# Fitting an antibody to tunicamycin resistance protein

How does a binder grip a surface where positive and negative charges lie side by side? This site on the bacterial tunicamycin resistance protein mixes arginines with aspartates and glutamates, so a side chain drawn to one residue may be repelled by its neighbor. All structures here, and all gains, losses and ties in binding, are computed rather than measured.

The target sequence is: MIVMINGSFGVGKTTVAKLLRDALTGSAIYDPEWAGMVMMRLPQWVNLKGSGTGDFQDIDLWRKSAVAGVRLFRLFASGPVIVPMTFSRRAYFDEIVIGLRCLDPELRVFCLKASLPTVKKRLVARGTRSEGPGAEWIARRIVECAEAHRDTHFGEPVETEDRTAREVAQDITTRLQRD

The starting antibody Fv is: VH: DVQLQESGPSLVKPSQTLSLTCSVTGDSVTSLSWSWIRKFPGNRLEYMGYVYYEGDIYYNPSLKSRISITRDTSKNQYYLDLNSVTTEDTATYYCANTSEGYWGQGTLVTVSA VL: DIVLTQSPATLSVTPGNSVSLSCRASQSVYHYLHWYQQKSHESPRLLIKYVNTLESGIPSRFRGRGRGTRFRLSINSVETEDFGMYFCQQSQGDLRTFGGGTKLEIK

Here is the predicted structure of the unmutated complex.
Amino acid sequence: MIVMINGSFGVGKTTVAKLLRDALTGSAIYDPEWAGMVMMRLPQWVNLKGSGTGDFQDIDLWRKSAVAGVRLFRLFASGPVIVPMTFSRRAYFDEIVIGLRCLDPELRVFCLKASLPTVKKRLVARGTRSEGPGAEWIARRIVECAEAHRDTHFGEPVETEDRTAREVAQDITTRLQRD
Amino acid sequence: DVQLQESGPSLVKPSQTLSLTCSVTGDSVTSLSWSWIRKFPGNRLEYMGYVYYEGDIYYNPSLKSRISITRDTSKNQYYLDLNSVTTEDTATYYCANTSEGYWGQGTLVTVSA
Amino acid sequence: DIVLTQSPATLSVTPGNSVSLSCRASQSVYHYLHWYQQKSHESPRLLIKYVNTLESGIPSRFRGRGRGTRFRLSINSVETEDFGMYFCQQSQGDLRTFGGGTKLEIK
């Protein structure tokens, strides 16, 4: 089983993913966003298709590698593969979801939600930088997510406002076990 | 609070273009996906199409040669144009956002000679 | 196109009894299946999102279940205000579609 956790930066995806891993026997976390950050720092002569926009999701290789990475983790995981990602663009979300559904037709997609002020507060508490190119990108992305994640397309909504990460993880676990 | 209001003619002649306006208050037409849905006599609902918040448009294939959905962000409105109507296009037309459950009152459009 | 087939077309019930309405999809819609109620001369009202998440203000006597291609809406102890049309709607595909509807009427 593949479990995709969509949601804004600062919504708590990583914490919830870790709690899900602890609750789901034999599960593993695959986080493709780290690979995206590496690809953004490659020398200009590597010239990846879609590079240079300031958004690793624009990189064609990153989107393809995300699906490939999940496929690899499924070979070695004895339980669910948990995949935290941040999507606000329908085309990119669809590309990944189509790829993941080819791997596992039982794919479940959840979208963690919180108000924009709460997301900003959580990012500050985490020590996220407030200036520079990375900070500007995150600031833009959290606004985009706040708008996009109102749409049913981006996954089953899971409210995180005024809830602990443990409560959120328990909600998701319950939904995964409900027939 | 979000409100949607359909406006346009209640009577259209066959072969003409049906043009409807949806006025949106309390939210932006660029913030969500906005739909046109119609209900036929006999209580069948048809999803006609929608404009996605990024600007992409999705049409029902049965209408694709006749339908156009557009937005005007300055007026916070979106529009339906349905060309070459027949009496089979007689229906109650709704503007809606189905993700949030926002619906207009609906407007009955009769197509007759 | 994803075709949603609802059954029965009409369901007659005495208030106080429970009912179950069926929706079958021509291909998997995963959990992207939603339920609407429409009473005479009213706009459709969203009851349930994502198979089983009740909308705010919807009574707990409404329950949804299913996944993939087979879904059900249950109403425990039907009340007189519950009579009307019920539609399933999928949002999995680019083309969103409605089912043909089930009319819930007094027996």

Antibody residues are marked heavy or light, and all others belong to the target. Numbering is sequential along each chain.

## The loops around target residues 147 to 153

What is the impact of heavy S31H/S99T on binding strength? Predicted binding strength decreases. In the starting design, heavy S31 in CDR-H1 only grazes E147 and R150, while heavy S99 in CDR-H3 rests against D151 and T152 and hydrogen-bonds to the latter's side chain and backbone. The variant cannot be placed reliably on the target. Threonine's extra methyl may crowd a snug polar site, but either substitution could be responsible.

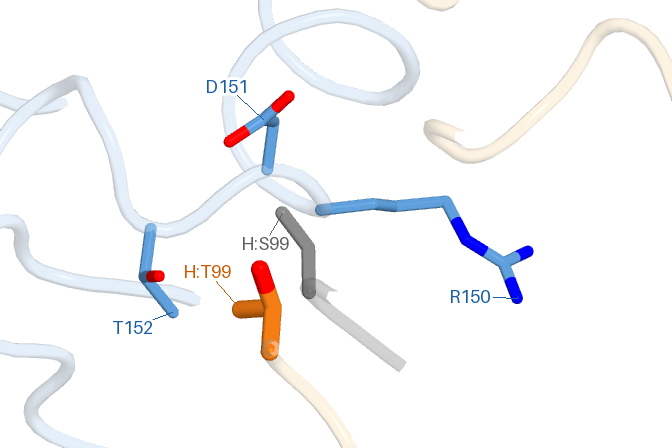
Heavy S99T is shown with the old side chain in gray, the new one in orange, and target R150, D151 and T152 in blue. These views use one predicted model apiece and draw its polar contacts as dashes; the text goes by what most predictions agree on, which may be fewer bonds.

Is the light S91P variant predicted to be the better binder? No, it is predicted to be worse. Light S91 in CDR-L3 makes only marginal contact with T152 and H153, and the variant's binding mode is uncertain. Contacts explain little here, though proline may distort the loop.

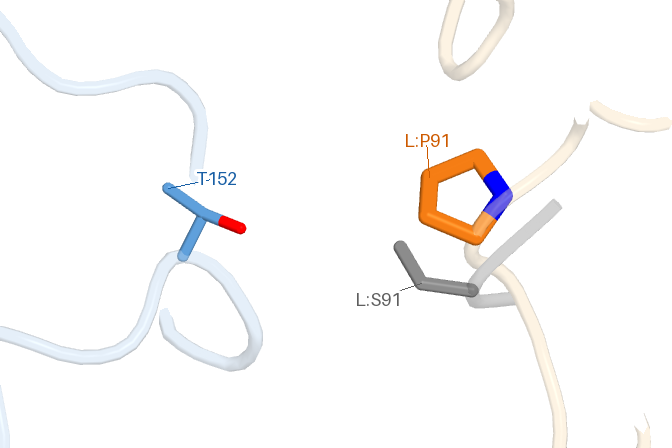
Light S91P is shown beside target T152.

## The flanks, near target R108, S88 and R101

Does light H31Y strengthen the antibody's hold? No, modelled binding gets weaker. Light H31 in CDR-L1 lies against R108 and hydrogen-bonds to it. Tyrosine yields no dependable model of the complex, and its longer ring may be unable to reproduce that geometry.

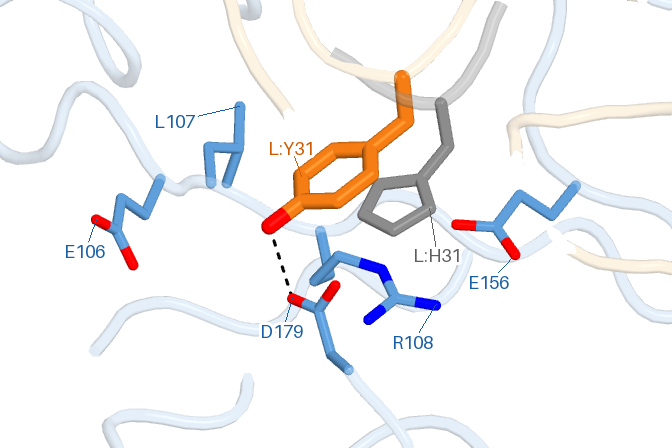
Light H31Y is shown near target R108, E156 and D179.

With heavy Y53W/Y58F, is binding tightened or loosened? Loosened, according to the prediction. In CDR-H2, heavy Y53 hydrogen-bonds to the S88 backbone and leans on A148, while heavy Y58 lies against R90. Both positions stay aromatic but lose their hydroxyls. Losing the S88 bond is a plausible cost, but the variant's placement is unclear and the two effects cannot be separated.

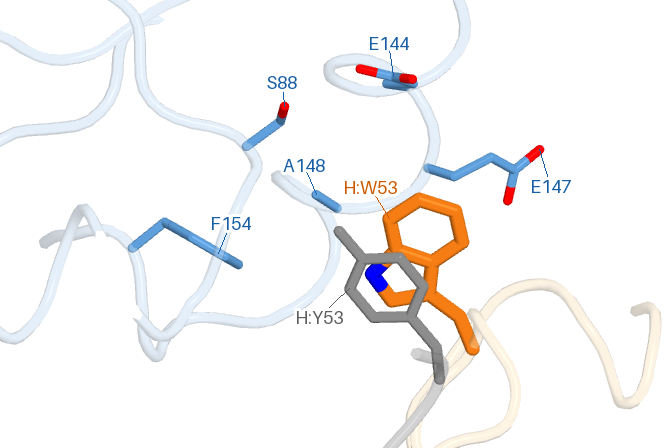
Heavy Y53W is shown near target S88, A148 and F154.

Is light Q92E helpful, harmful or neutral? It is predicted to hurt. Light Q92 in CDR-L3 hydrogen-bonds to R101. Glutamate could in principle make a salt bridge there, yet no trustworthy complex emerges, so contacts do not explain the loss.

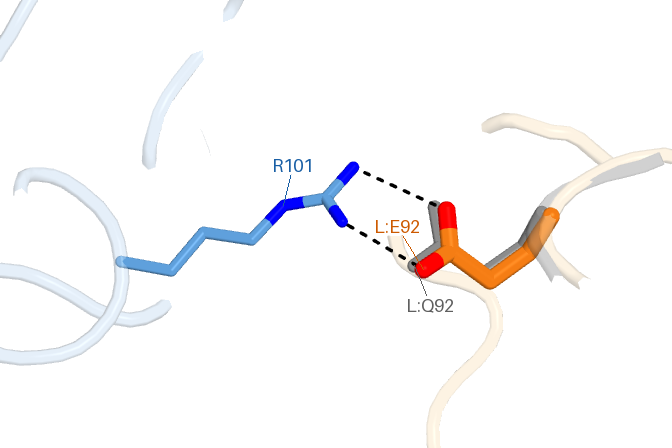
Light Q92E is shown beside target R101.

## Light-chain loops and the target's arginines

Does the light H31R variant lose affinity for the target? No, it gains a great deal of predicted affinity and replaces the starting design as the best so far. Arginine gives up histidine's hydrogen bond to R108 but still lies against that residue, and it forms salt bridges with E156 and D179. Light N52 also gains a hydrogen bond to D179. Pairing with these acids, which neutral tyrosine cannot do by charge, appears to outweigh repulsion from R108.

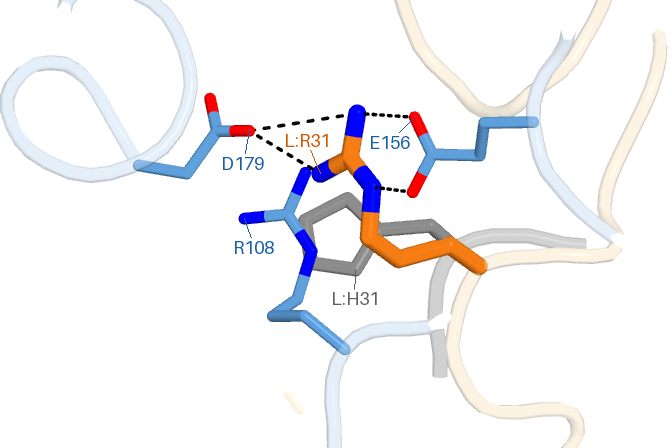
Light H31R is shown with target R108, E156 and D179.

How does adding light Y32R affect binding strength? Computed binding strength increases, and the substitution is kept. Like the tyrosine, this CDR-L1 arginine rests on H153 and hydrogen-bonds to its backbone, but it also bonds to the side chain. Elsewhere, heavy S99 gains a hydrogen bond to D151, and light Y50 loses one to the G155 backbone. The new bonds may more than repay that loss and the like charge of nearby R101.

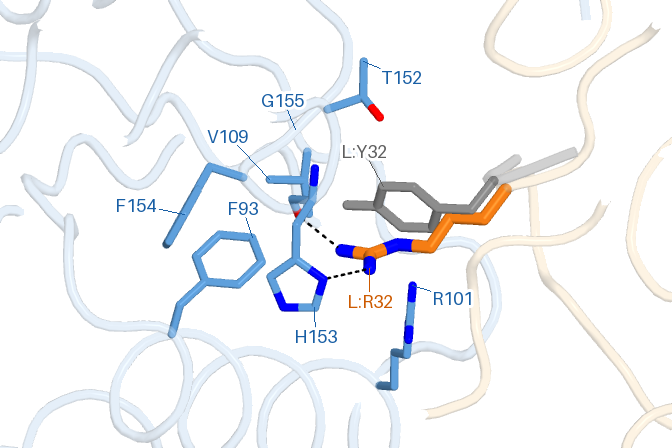
Light Y32R is shown near target R101, H153 and G155.

Is light D94N expected to make a better binder? No, it is predicted to be comparable to the best design so far, so aspartate stays. At this CDR-L3 position, a salt bridge with R90 becomes a hydrogen bond, suggesting that a neutral polar partner serves about as well.

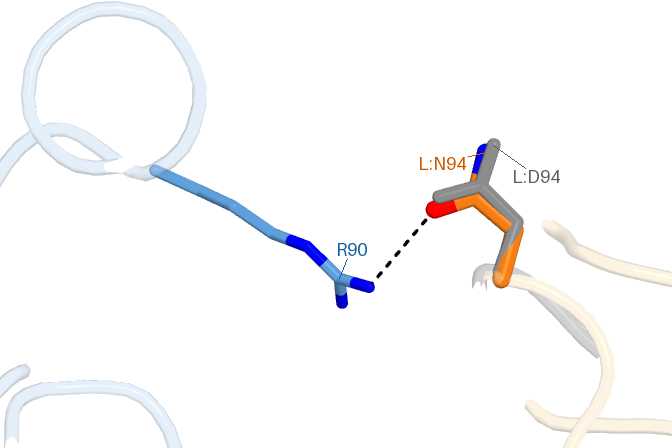
Light D94N is shown beside target R90.

## Contacts with the target's backbone and E156

Does heavy Y53E strengthen the hold on the target? No, predicted binding gets far weaker. The tyrosine that reaches the S88 backbone and covers A148 is gone, and the variant has no reliable placement. Glutamate probably suffers both from lacking the ring and from bringing negative charge near E144 and E147.

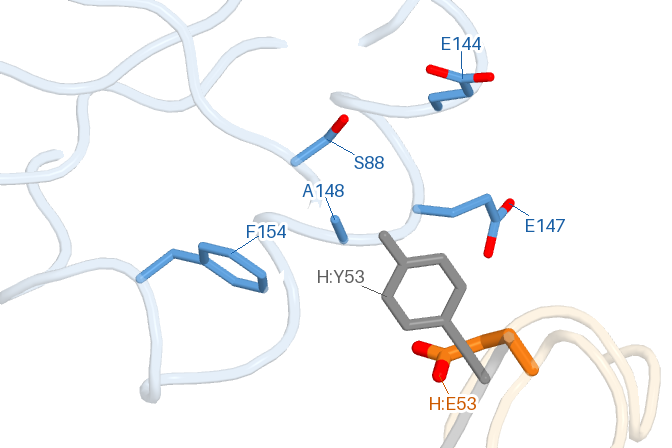
Heavy Y53E, laid onto the earlier design's pose, is shown near target S88, E144, E147 and A148.

Does heavy S99E tighten or loosen binding? It loosens it sharply, by the look of the prediction. Serine hydrogen-bonds to D151 and T152 in the best design so far, whereas glutamate's contacts cannot be established. Repulsion from D151 is likely, and limited room would also fit the earlier variant carrying threonine here.

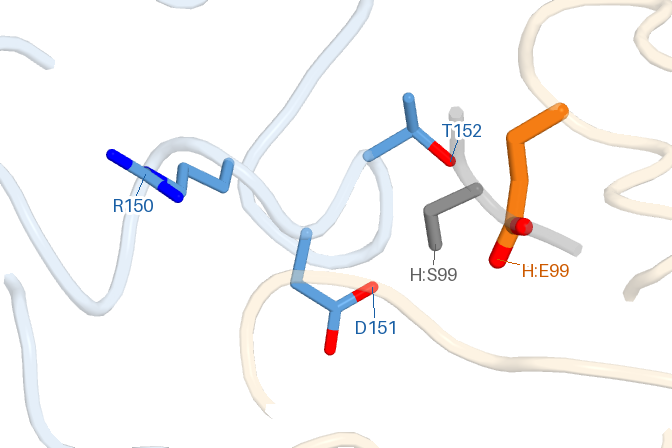
Heavy S99E is shown with target R150, D151 and T152.

Does light Y50L help, hurt or make no difference? It hurts modelled binding. Light Y50 in CDR-L2 spreads across T152, G155, E156 and P157 and hydrogen-bonds to the T152 backbone. Leucine keeps only the packing with T152 and E156. Heavy S33 also loses its hydrogen bond to D151, and heavy S99 its bonds to T152, so the tyrosine may help seat this target loop against both chains.

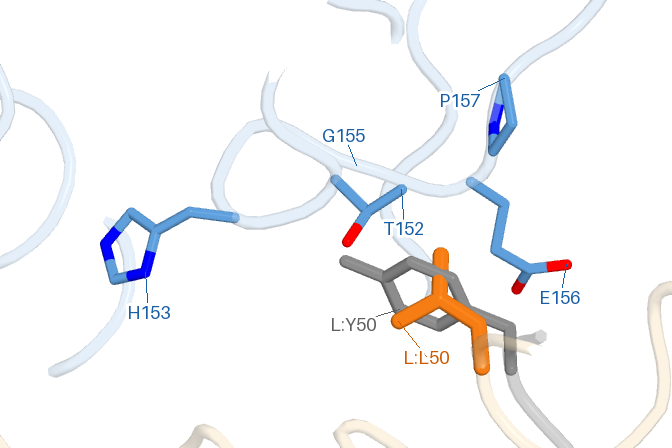
Light Y50L is shown with target T152, G155, E156 and P157.

Does the light R31S variant lose affinity? Yes, the predicted loss is large. Serine scarcely reaches R108 or E156, giving up arginine's packing against both and its salt bridge to E156. Light N52 loses a hydrogen bond to R178, though light Y50 regains its bond to G155. Relief from repulsion by R108 and R178 seems poor compensation for losing a long, positive side chain.

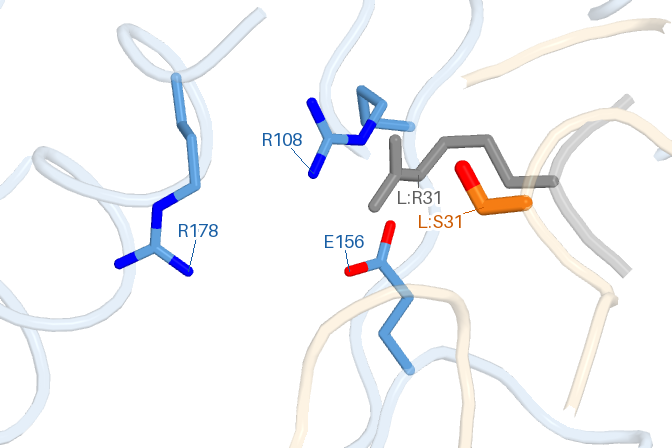
Light R31S is shown with target R108, E156 and R178.

## The helices bearing target E147 and R101

What does heavy L32G/light Q92E do to binding strength? Predicted strength increases, and both substitutions carry forward. In CDR-H1, leucine's contact with R150 gives way to a backbone-to-backbone hydrogen bond between glycine and E147. Light E92 turns the hydrogen bond with R101 into a salt bridge. Heavy E100 gains a salt bridge to K113 and light R67 settles against E106, while hydrogen bonds from heavy S99 to D151 and light R32 to the H153 side chain disappear.

Glycine may let the loop approach more closely. However, it is never tested alone, and light Q92E alone fares worse in a different background, so the credit belongs to the pair.

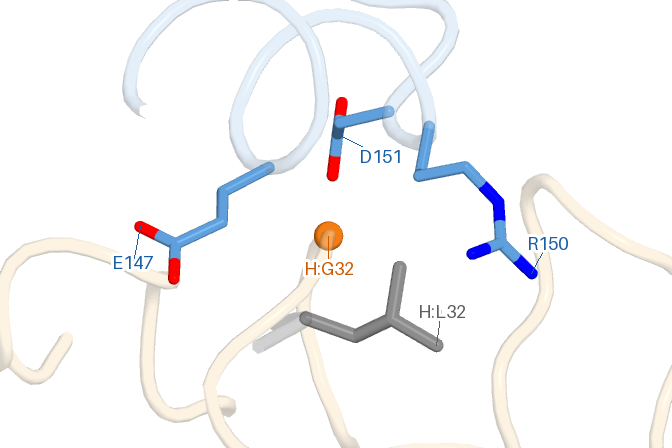
Heavy L32G is shown with target E147, R150 and D151.

Is the heavy T30S variant predicted to bind better? No, it comes out comparable, and threonine stays. Either residue at this CDR-H1 position merely brushes E147, so the methyl group seems to matter little.

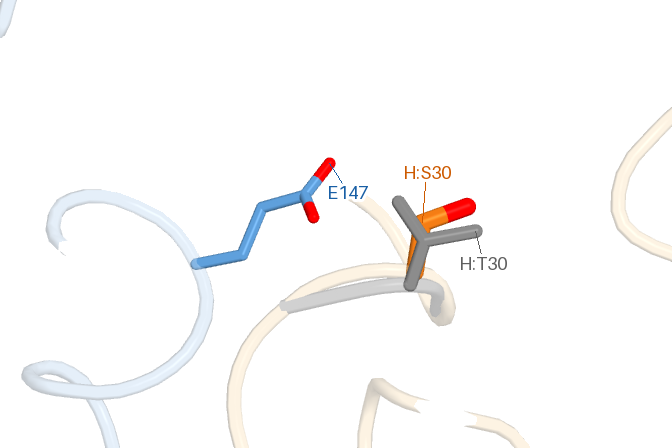
Heavy T30S is shown beside target E147.

Does heavy S31L strengthen the antibody's grip? No, computed binding stays roughly where it is, and serine is retained. Leucine lies against E147 and R150, which serine hardly reaches, and light T53 gains a hydrogen bond to R178. These added contacts bring no clear benefit, perhaps because charged neighbors offer little reward for a hydrophobic side chain.

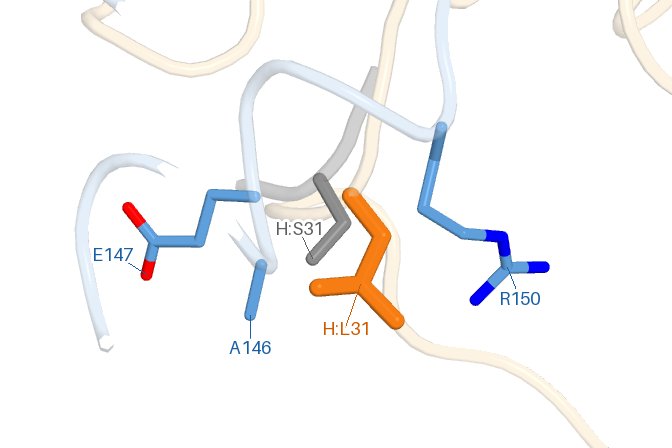
Heavy S31L is shown with target A146, E147 and R150.

## The whole interface

The best design overall combines heavy L32G with light H31R/Y32R/Q92E. It is predicted to bind far better than the start, with a confidently modelled interface.

Its sequence is: VH: DVQLQESGPSLVKPSQTLSLTCSVTGDSVTSGSWSWIRKFPGNRLEYMGYVYYEGDIYYNPSLKSRISITRDTSKNQYYLDLNSVTTEDTATYYCANTSEGYWGQGTLVTVSA VL: DIVLTQSPATLSVTPGNSVSLSCRASQSVYRRLHWYQQKSHESPRLLIKYVNTLESGIPSRFRGRGRGTRFRLSINSVETEDFGMYFCQQSEGDLRTFGGGTKLEIK

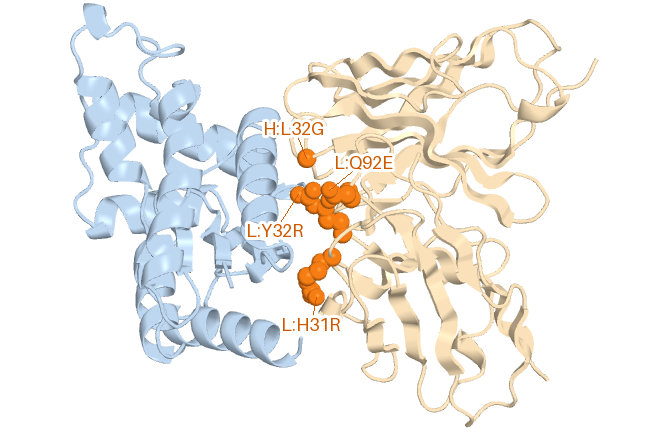
The final complex is shown with the target in pale blue, the binder in pale orange and the side chains that differ from the start as orange spheres.

What does this target want from a binder? The predictions favor charges matched to individual partners. The clearest case is arginine at light 31, reaching E156 and D179 despite the target's nearby arginines. They also favor arginine at light 32 against H153, and glycine at heavy 32 together with glutamate at light 92. Around these, heavy D27 and E100 pair with R150, light R96 with D151, and light R67 with E106, though no variant tests those pairs.

The predictions also favor keeping the residues that hydrogen-bond to the target's backbone: tyrosines at heavy 53 and light 50, and a small serine at heavy 99. Heavy 30 tolerates serine, heavy 31 leucine, and light 94 asparagine. They argue against glutamate at heavy 53 or 99, leucine at light 50, proline at light 91, and serine or tyrosine at light 31.